# A nanobody against a NifU N-terminal domain protein

The starting design is a 116-residue nanobody (VHH) that sits across a loop and the neighbouring strands of its target, the NIF system FeS cluster assembly NifU N-terminal domain-containing protein.

Target sequence: MTGYEEVILDHWRHPRNKGRLPSPDASAVEANPLCGDVVRIELAIHDGRVHDVRFEGEGCAISLAAASLLTELVQGKSVAEAAAVTDEALLSALGGVVRTRLSCALLPLRALRKALGATPHPRQ

Starting binder: QLQLVESGGGLVQAGGSLRLSCTASGSSYSIGWFRQGPGKEREFVAVIYWSSGIEYYVDSVKGRFTISRDNAKNTLYLQMNSLKSEDTAVYYCAAKSSSDAKNFYWGKGTRVTVSS

Numbering runs sequentially along each chain and follows no antibody scheme. The binder's Phe34, Phe44, Lys96 and Phe104 meet the target loop at Pro33, Leu34 and Cys35. Its Tyr49, Ile54 and Tyr56 lie on the strands, while its Ser51 and Ser52 hydrogen-bond to target Glu58.

Every structure here is predicted, and every outcome is computed from the modelled interface, not measured. Each variant is compared with the parent sequence, the best design up to that point.

## The strands around target Glu58

Binder Tyr49 rests against target Gly36, Asp37, Val38 and Glu58 and hydrogen-bonds to the Asp37 backbone. What does p.Tyr49His do? The variant ranks far worse, and the prediction finds no reliable way to dock it. Histidine's smaller, more polar ring probably cannot cover this patch.

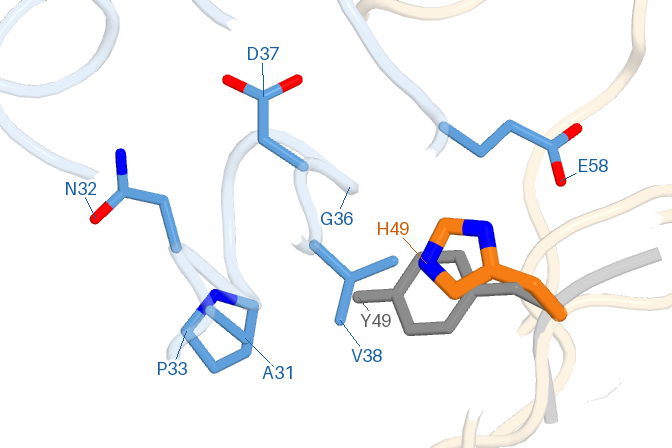
The p.Tyr49His site, with the old side chain gray, the new one orange and target residues blue, including Gly36, Asp37, Val38 and Glu58. The close-ups each come from a single predicted structure, whose polar contacts are dashed; the description keeps to bonds found in a majority of the models.

What about p.Ser52Lys/p.Lys96Phe, which replaces a serine bonded to target Glu58 and a lysine lying against target Cys35? This pair also ranks far worse. No dependable complex emerges, and although losing the serine's hydroxyl is a plausible cost, neither mutation can be blamed alone.

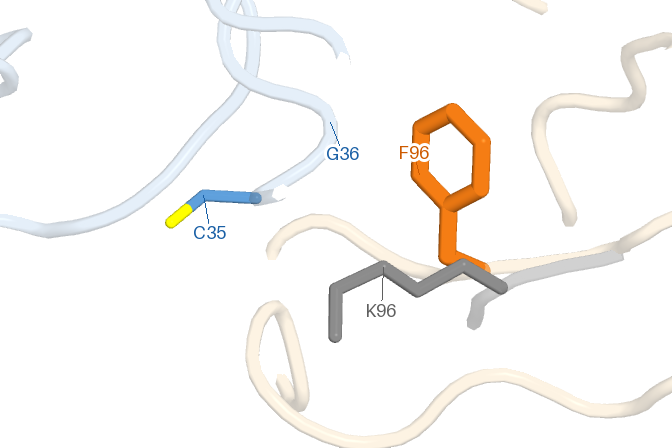
The p.Lys96Phe mutation beside target Cys35 and Gly36.

Binder Ser51 touches target Glu58 and bonds to it through the backbone. How does p.Ser51Lys fare? It ranks better and becomes the parent sequence. Lysine makes the same contacts, so the gain may come from placing a positive charge near the glutamate.

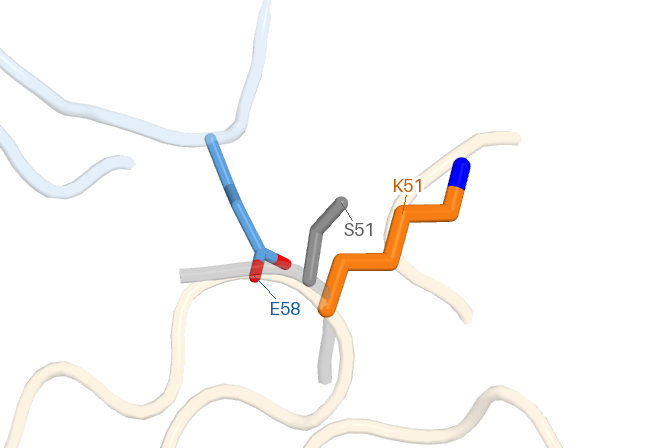
The p.Ser51Lys mutation beside target Glu58.

Binder Ile54 spans target Val29, Val38, Arg40 and Glu56, and binder Phe104 leans on target Leu34. Where does p.Ile54Asn/p.Phe104Ile land? It ranks worse than the parent sequence. The binder docks differently, with Asn54 hydrogen-bonding to Glu58 and Ile104 touching Pro33 and Leu34. A new polar bond may not repay the lost cover over the valines, though the two mutations' effects cannot be separated.

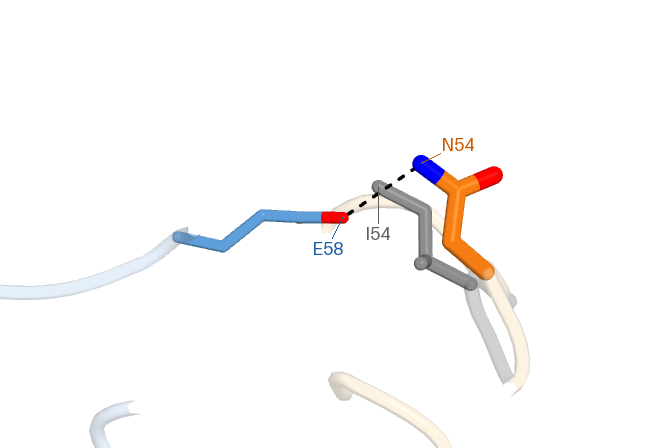
The p.Ile54Asn mutation near target Glu58, with the old binder laid onto the new pose.

What happens with p.Lys51Arg/p.Phe104Tyr, where the old residues touch target Glu58 and Leu34 respectively? The ranking is essentially unchanged, and the parent sequence stays. Arg51 preserves the charge and the Glu58 contacts, while Tyr104 keeps Leu34 and adds a hydrogen bond to the target's Pro33 backbone. An extra bond need not mean a better design.

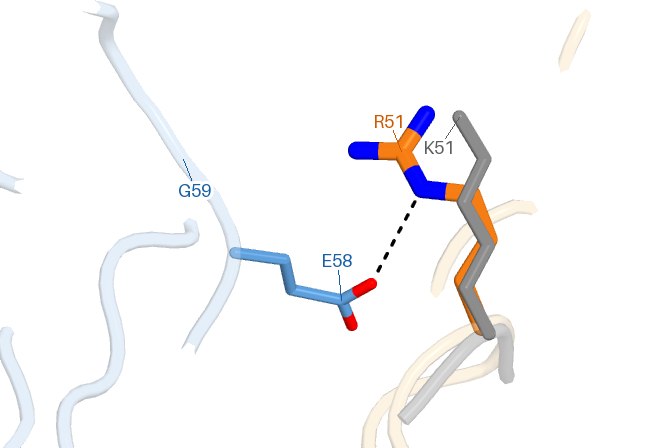
The p.Lys51Arg mutation near target Glu58 and Gly59.

## The target's Val29 strand and the binder's loops

Binder Tyr56 lies along target Val29, Glu30, Ala31 and Pro33. What follows from p.Tyr56Asn? The result ranks far worse, with no trustworthy placement on the target. A short amide is probably a poor substitute for a broad ring along this strand.

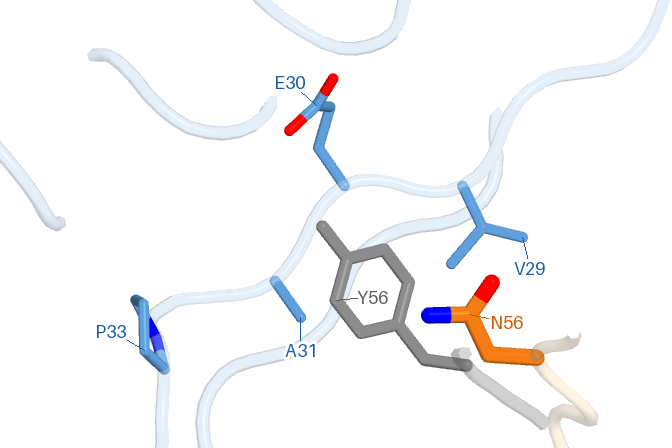
The p.Tyr56Asn mutation with target Val29, Glu30, Ala31 and Pro33.

Neither Ser97 nor Lys102 of the binder keeps steady contact with the target. How does p.Ser97Val/p.Lys102Glu compare? It ranks better, and both mutations are carried forward. The new residues make no steady contact either, but binder Tyr29 now meets target Gly36 and Glu58 and bonds to the Gly36 backbone, while binder Lys51 loses its bond and packing with Glu58. The benefit seems indirect, perhaps through rearranged loops, and cannot be assigned to either mutation.

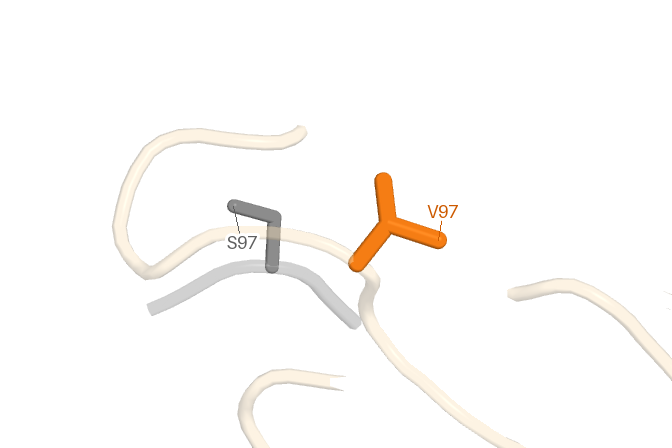
The p.Ser97Val mutation, with no target residue close enough to draw.

Binder Tyr56 still covers its stretch of the target and now also hydrogen-bonds to Glu30. What does p.Tyr56Val bring? A far worse ranking. Valine reaches only target Ala31. Elsewhere, binder Ile54 loses target Glu56 and binder Lys96 loses Gly36, although binder Tyr49 gains Glu58. Since a polar and a hydrophobic replacement both fall short, tyrosine's size and reach probably matter.

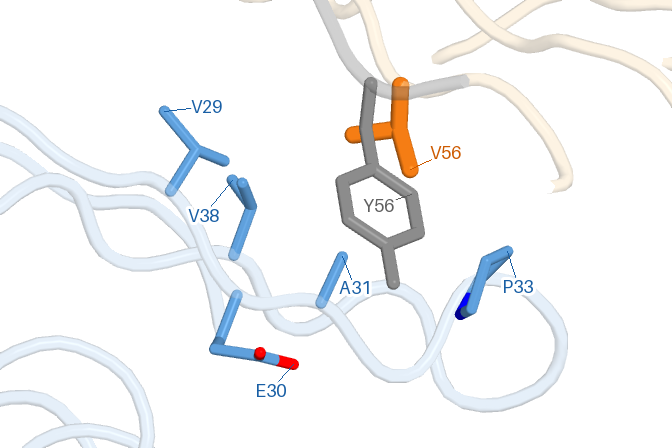
The p.Tyr56Val mutation with target Val29, Glu30, Ala31, Pro33 and Val38.

Binder Ser99 only grazes target Cys35 and Gly59. What is the effect of p.Ser99Gly? The variant ranks far worse. Glycine has no lasting target contact, and binder Tyr29 loses its hold on Gly36 and Glu58, while binder Lys51 regains its backbone bond to Glu58. Added flexibility may unsettle the arrangement that presents Tyr29.

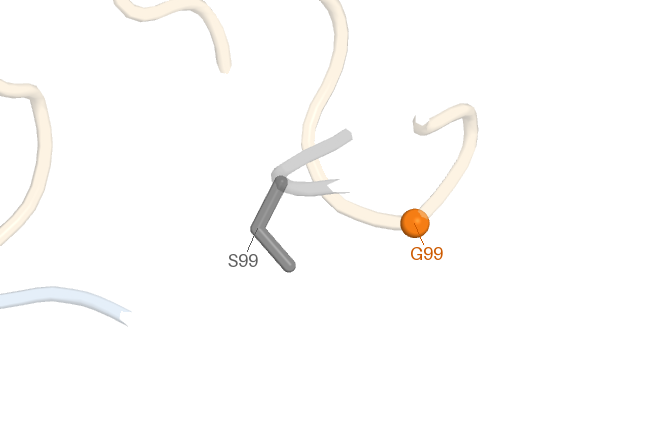
The p.Ser99Gly mutation, with the old binder laid onto the new pose and no target residue near enough to draw.

And p.Ser28Ala, at a binder serine with no persistent target contact? This one ranks better and joins the parent sequence. Alanine makes no steady contact either, so the contacts do not explain the gain.

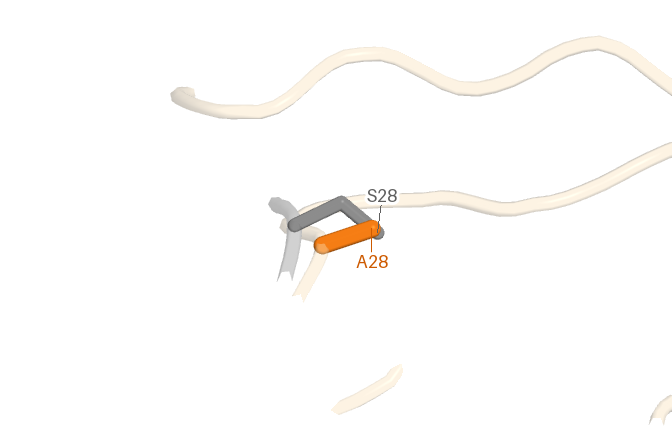
The p.Ser28Ala mutation, with no target residue within drawing distance.

Binder Tyr29 now bonds to the backbones of target Gly36 and Gly59 and presses against Gly36 and Glu58, while binder Lys51 just brushes Glu58. How does p.Tyr29Leu/p.Lys51Ala rank? Far worse. Leu29 retains only Glu58, and Ala51 makes a backbone bond to that residue. New contacts from binder Tyr49 to Asp37 and Glu58, and from binder Ser99 to Gly59, do not compensate. Losing tyrosine's bonds is a likely cause, but the lost charge may contribute.

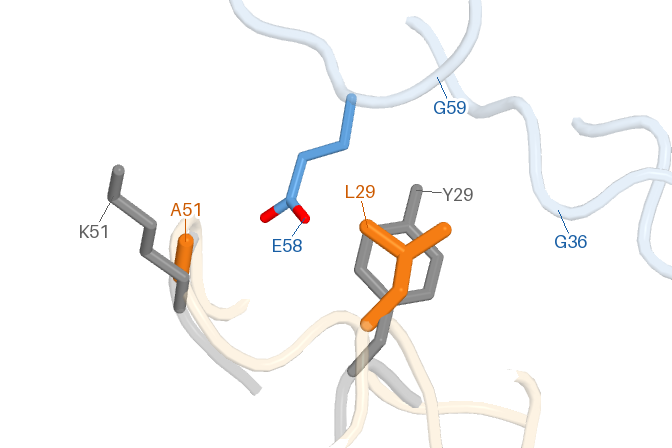
The p.Tyr29Leu/p.Lys51Ala mutations with target Gly36, Glu58 and Gly59.

## The target's Leu34 loop and adjoining strands

Binder Phe104 still sits against target Leu34. What does p.Phe104Tyr do by itself? It ranks worse. Tyrosine again keeps Leu34 and bonds to the Pro33 backbone, which may not offset the cost of taking its hydroxyl out of water. The earlier level result involved Arg51 and a different parent sequence, and neither case shows a gain.

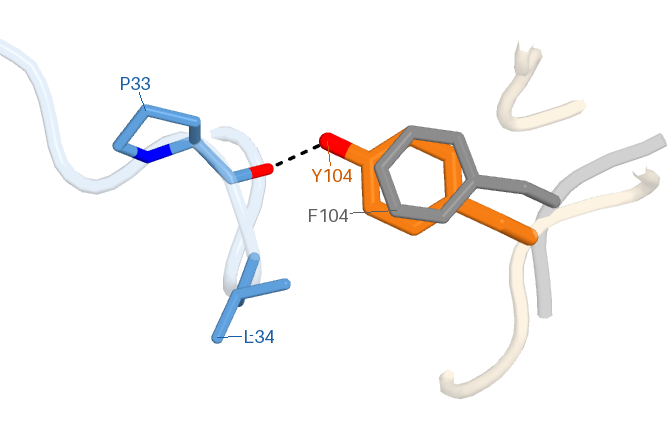
The p.Phe104Tyr mutation beside target Pro33 and Leu34.

Binder Ser52 holds target Glu58 through backbone and side-chain hydrogen bonds, and binder Ile54 covers target Val29, Val38, Arg40 and Glu56. What comes of p.Ser52Pro/p.Ile54Ala? The pair ranks far worse and yields no convincing docked structure. Proline lacks both the backbone NH and the hydroxyl, and alanine lacks isoleucine's bulk, so either loss could be responsible.

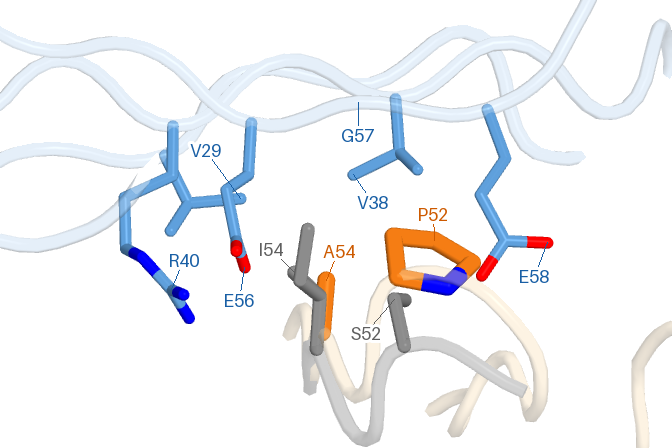
The p.Ser52Pro/p.Ile54Ala variant laid onto the earlier design's pose, near target Val29, Val38, Arg40, Glu56 and Glu58.

Binder Lys96 runs along target Cys35 and Gly36 and hydrogen-bonds to the Leu34 backbone. Where does p.Lys96His place the design? It ranks worse than the parent sequence. Histidine only skims target Pro33 through Gly36, and the bond is gone, probably because the ring lacks lysine's flexible reach.

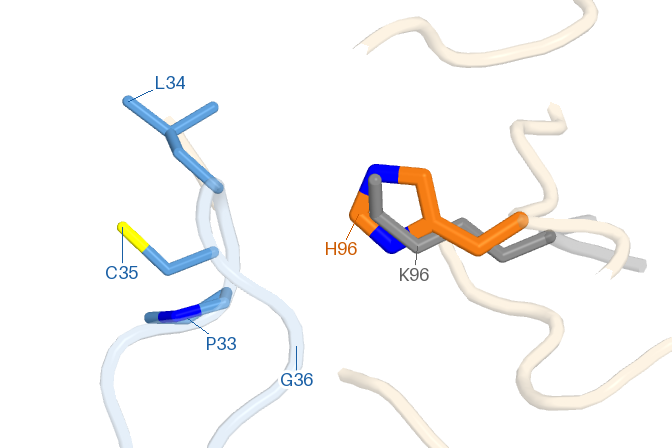
The p.Lys96His mutation with target Pro33, Leu34, Cys35 and Gly36.

Binder Tyr49 now contacts target Gly36 and Val38, and binder Phe104 contacts Leu34. What if both become leucine, in p.Tyr49Leu/p.Phe104Leu? The variant ranks far worse, and its position on the target is uncertain. Flat aromatic faces may suit these surfaces better than branched chains, although the pair isolates neither position.

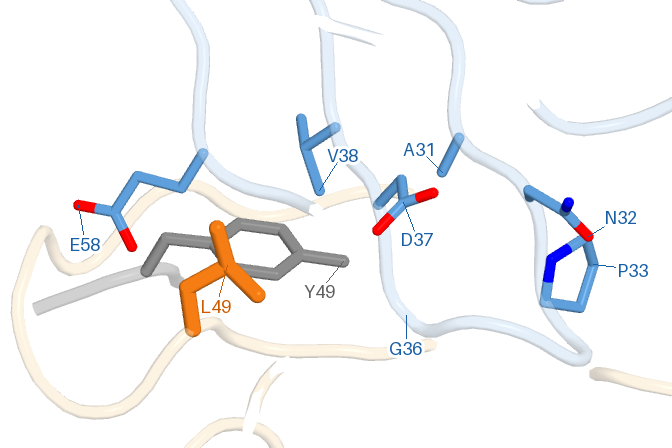
The p.Tyr49Leu mutation with target residues including Gly36, Asp37, Val38 and Glu58.

How does p.Lys96Phe fare alone, replacing the lysine that bonds to target Leu34 and lies on Cys35 and Gly36? It ranks far worse. Phenylalanine touches all three residues but cannot make the hydrogen bond, and binder Tyr49 regains its Asp37 bond and Glu58 contact without rescuing the design. Taken with histidine, this suggests that the site needs lysine's bond or charge as well as packing.

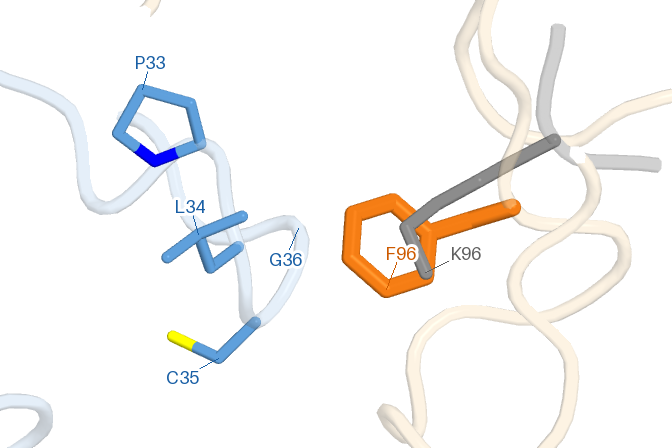
The p.Lys96Phe mutation with target Pro33, Leu34, Cys35 and Gly36.

## The whole interface

The best design carries p.Ser28Ala/p.Ser51Lys/p.Ser97Val/p.Lys102Glu. It ranks far better than the start, and its interface is predicted with confidence.

Final binder: QLQLVESGGGLVQAGGSLRLSCTASGSAYSIGWFRQGPGKEREFVAVIYWKSGIEYYVDSVKGRFTISRDNAKNTLYLQMNSLKSEDTAVYYCAAKVSSDAENFYWGKGTRVTVSS

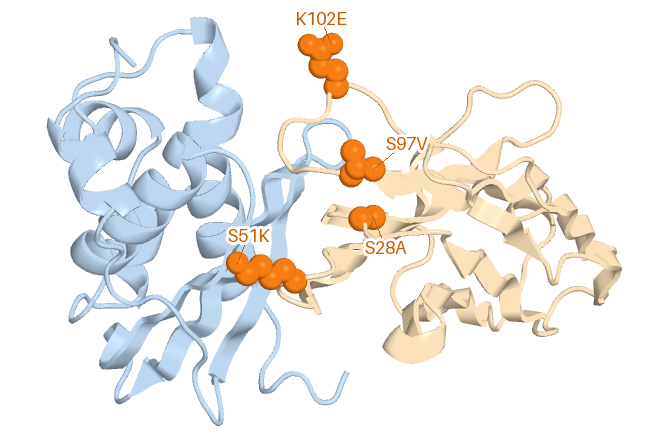
The final complex, with the target pale blue, the binder pale orange and side chains that differ from the start as orange spheres.

On the target's strands, the predictions favor broad tyrosine rings at binder positions 49 and 56. With less certainty, because the evidence comes from paired mutations, they favor a bulky hydrophobic residue at 54, a serine at 52 to bond with target Glu58, and a tyrosine at 29 to reach the backbones of target Gly36 and Gly59.

At the target's loop, they favor lysine at binder position 96 and phenylalanine at 104. Binder Phe34 and Phe44 also contact this loop but are untested, as is binder Lys62, which sits near the like charge of target Lys114.

The retained Ala28, Lys51 and Val97 with Glu102 end up making little or no direct contact, so the predicted gains lie around the main contact residues. The predictions favor tuning those surroundings while avoiding smaller side chains at the interface tyrosines, rings at 96, glycine at 99 and an added hydroxyl at 104.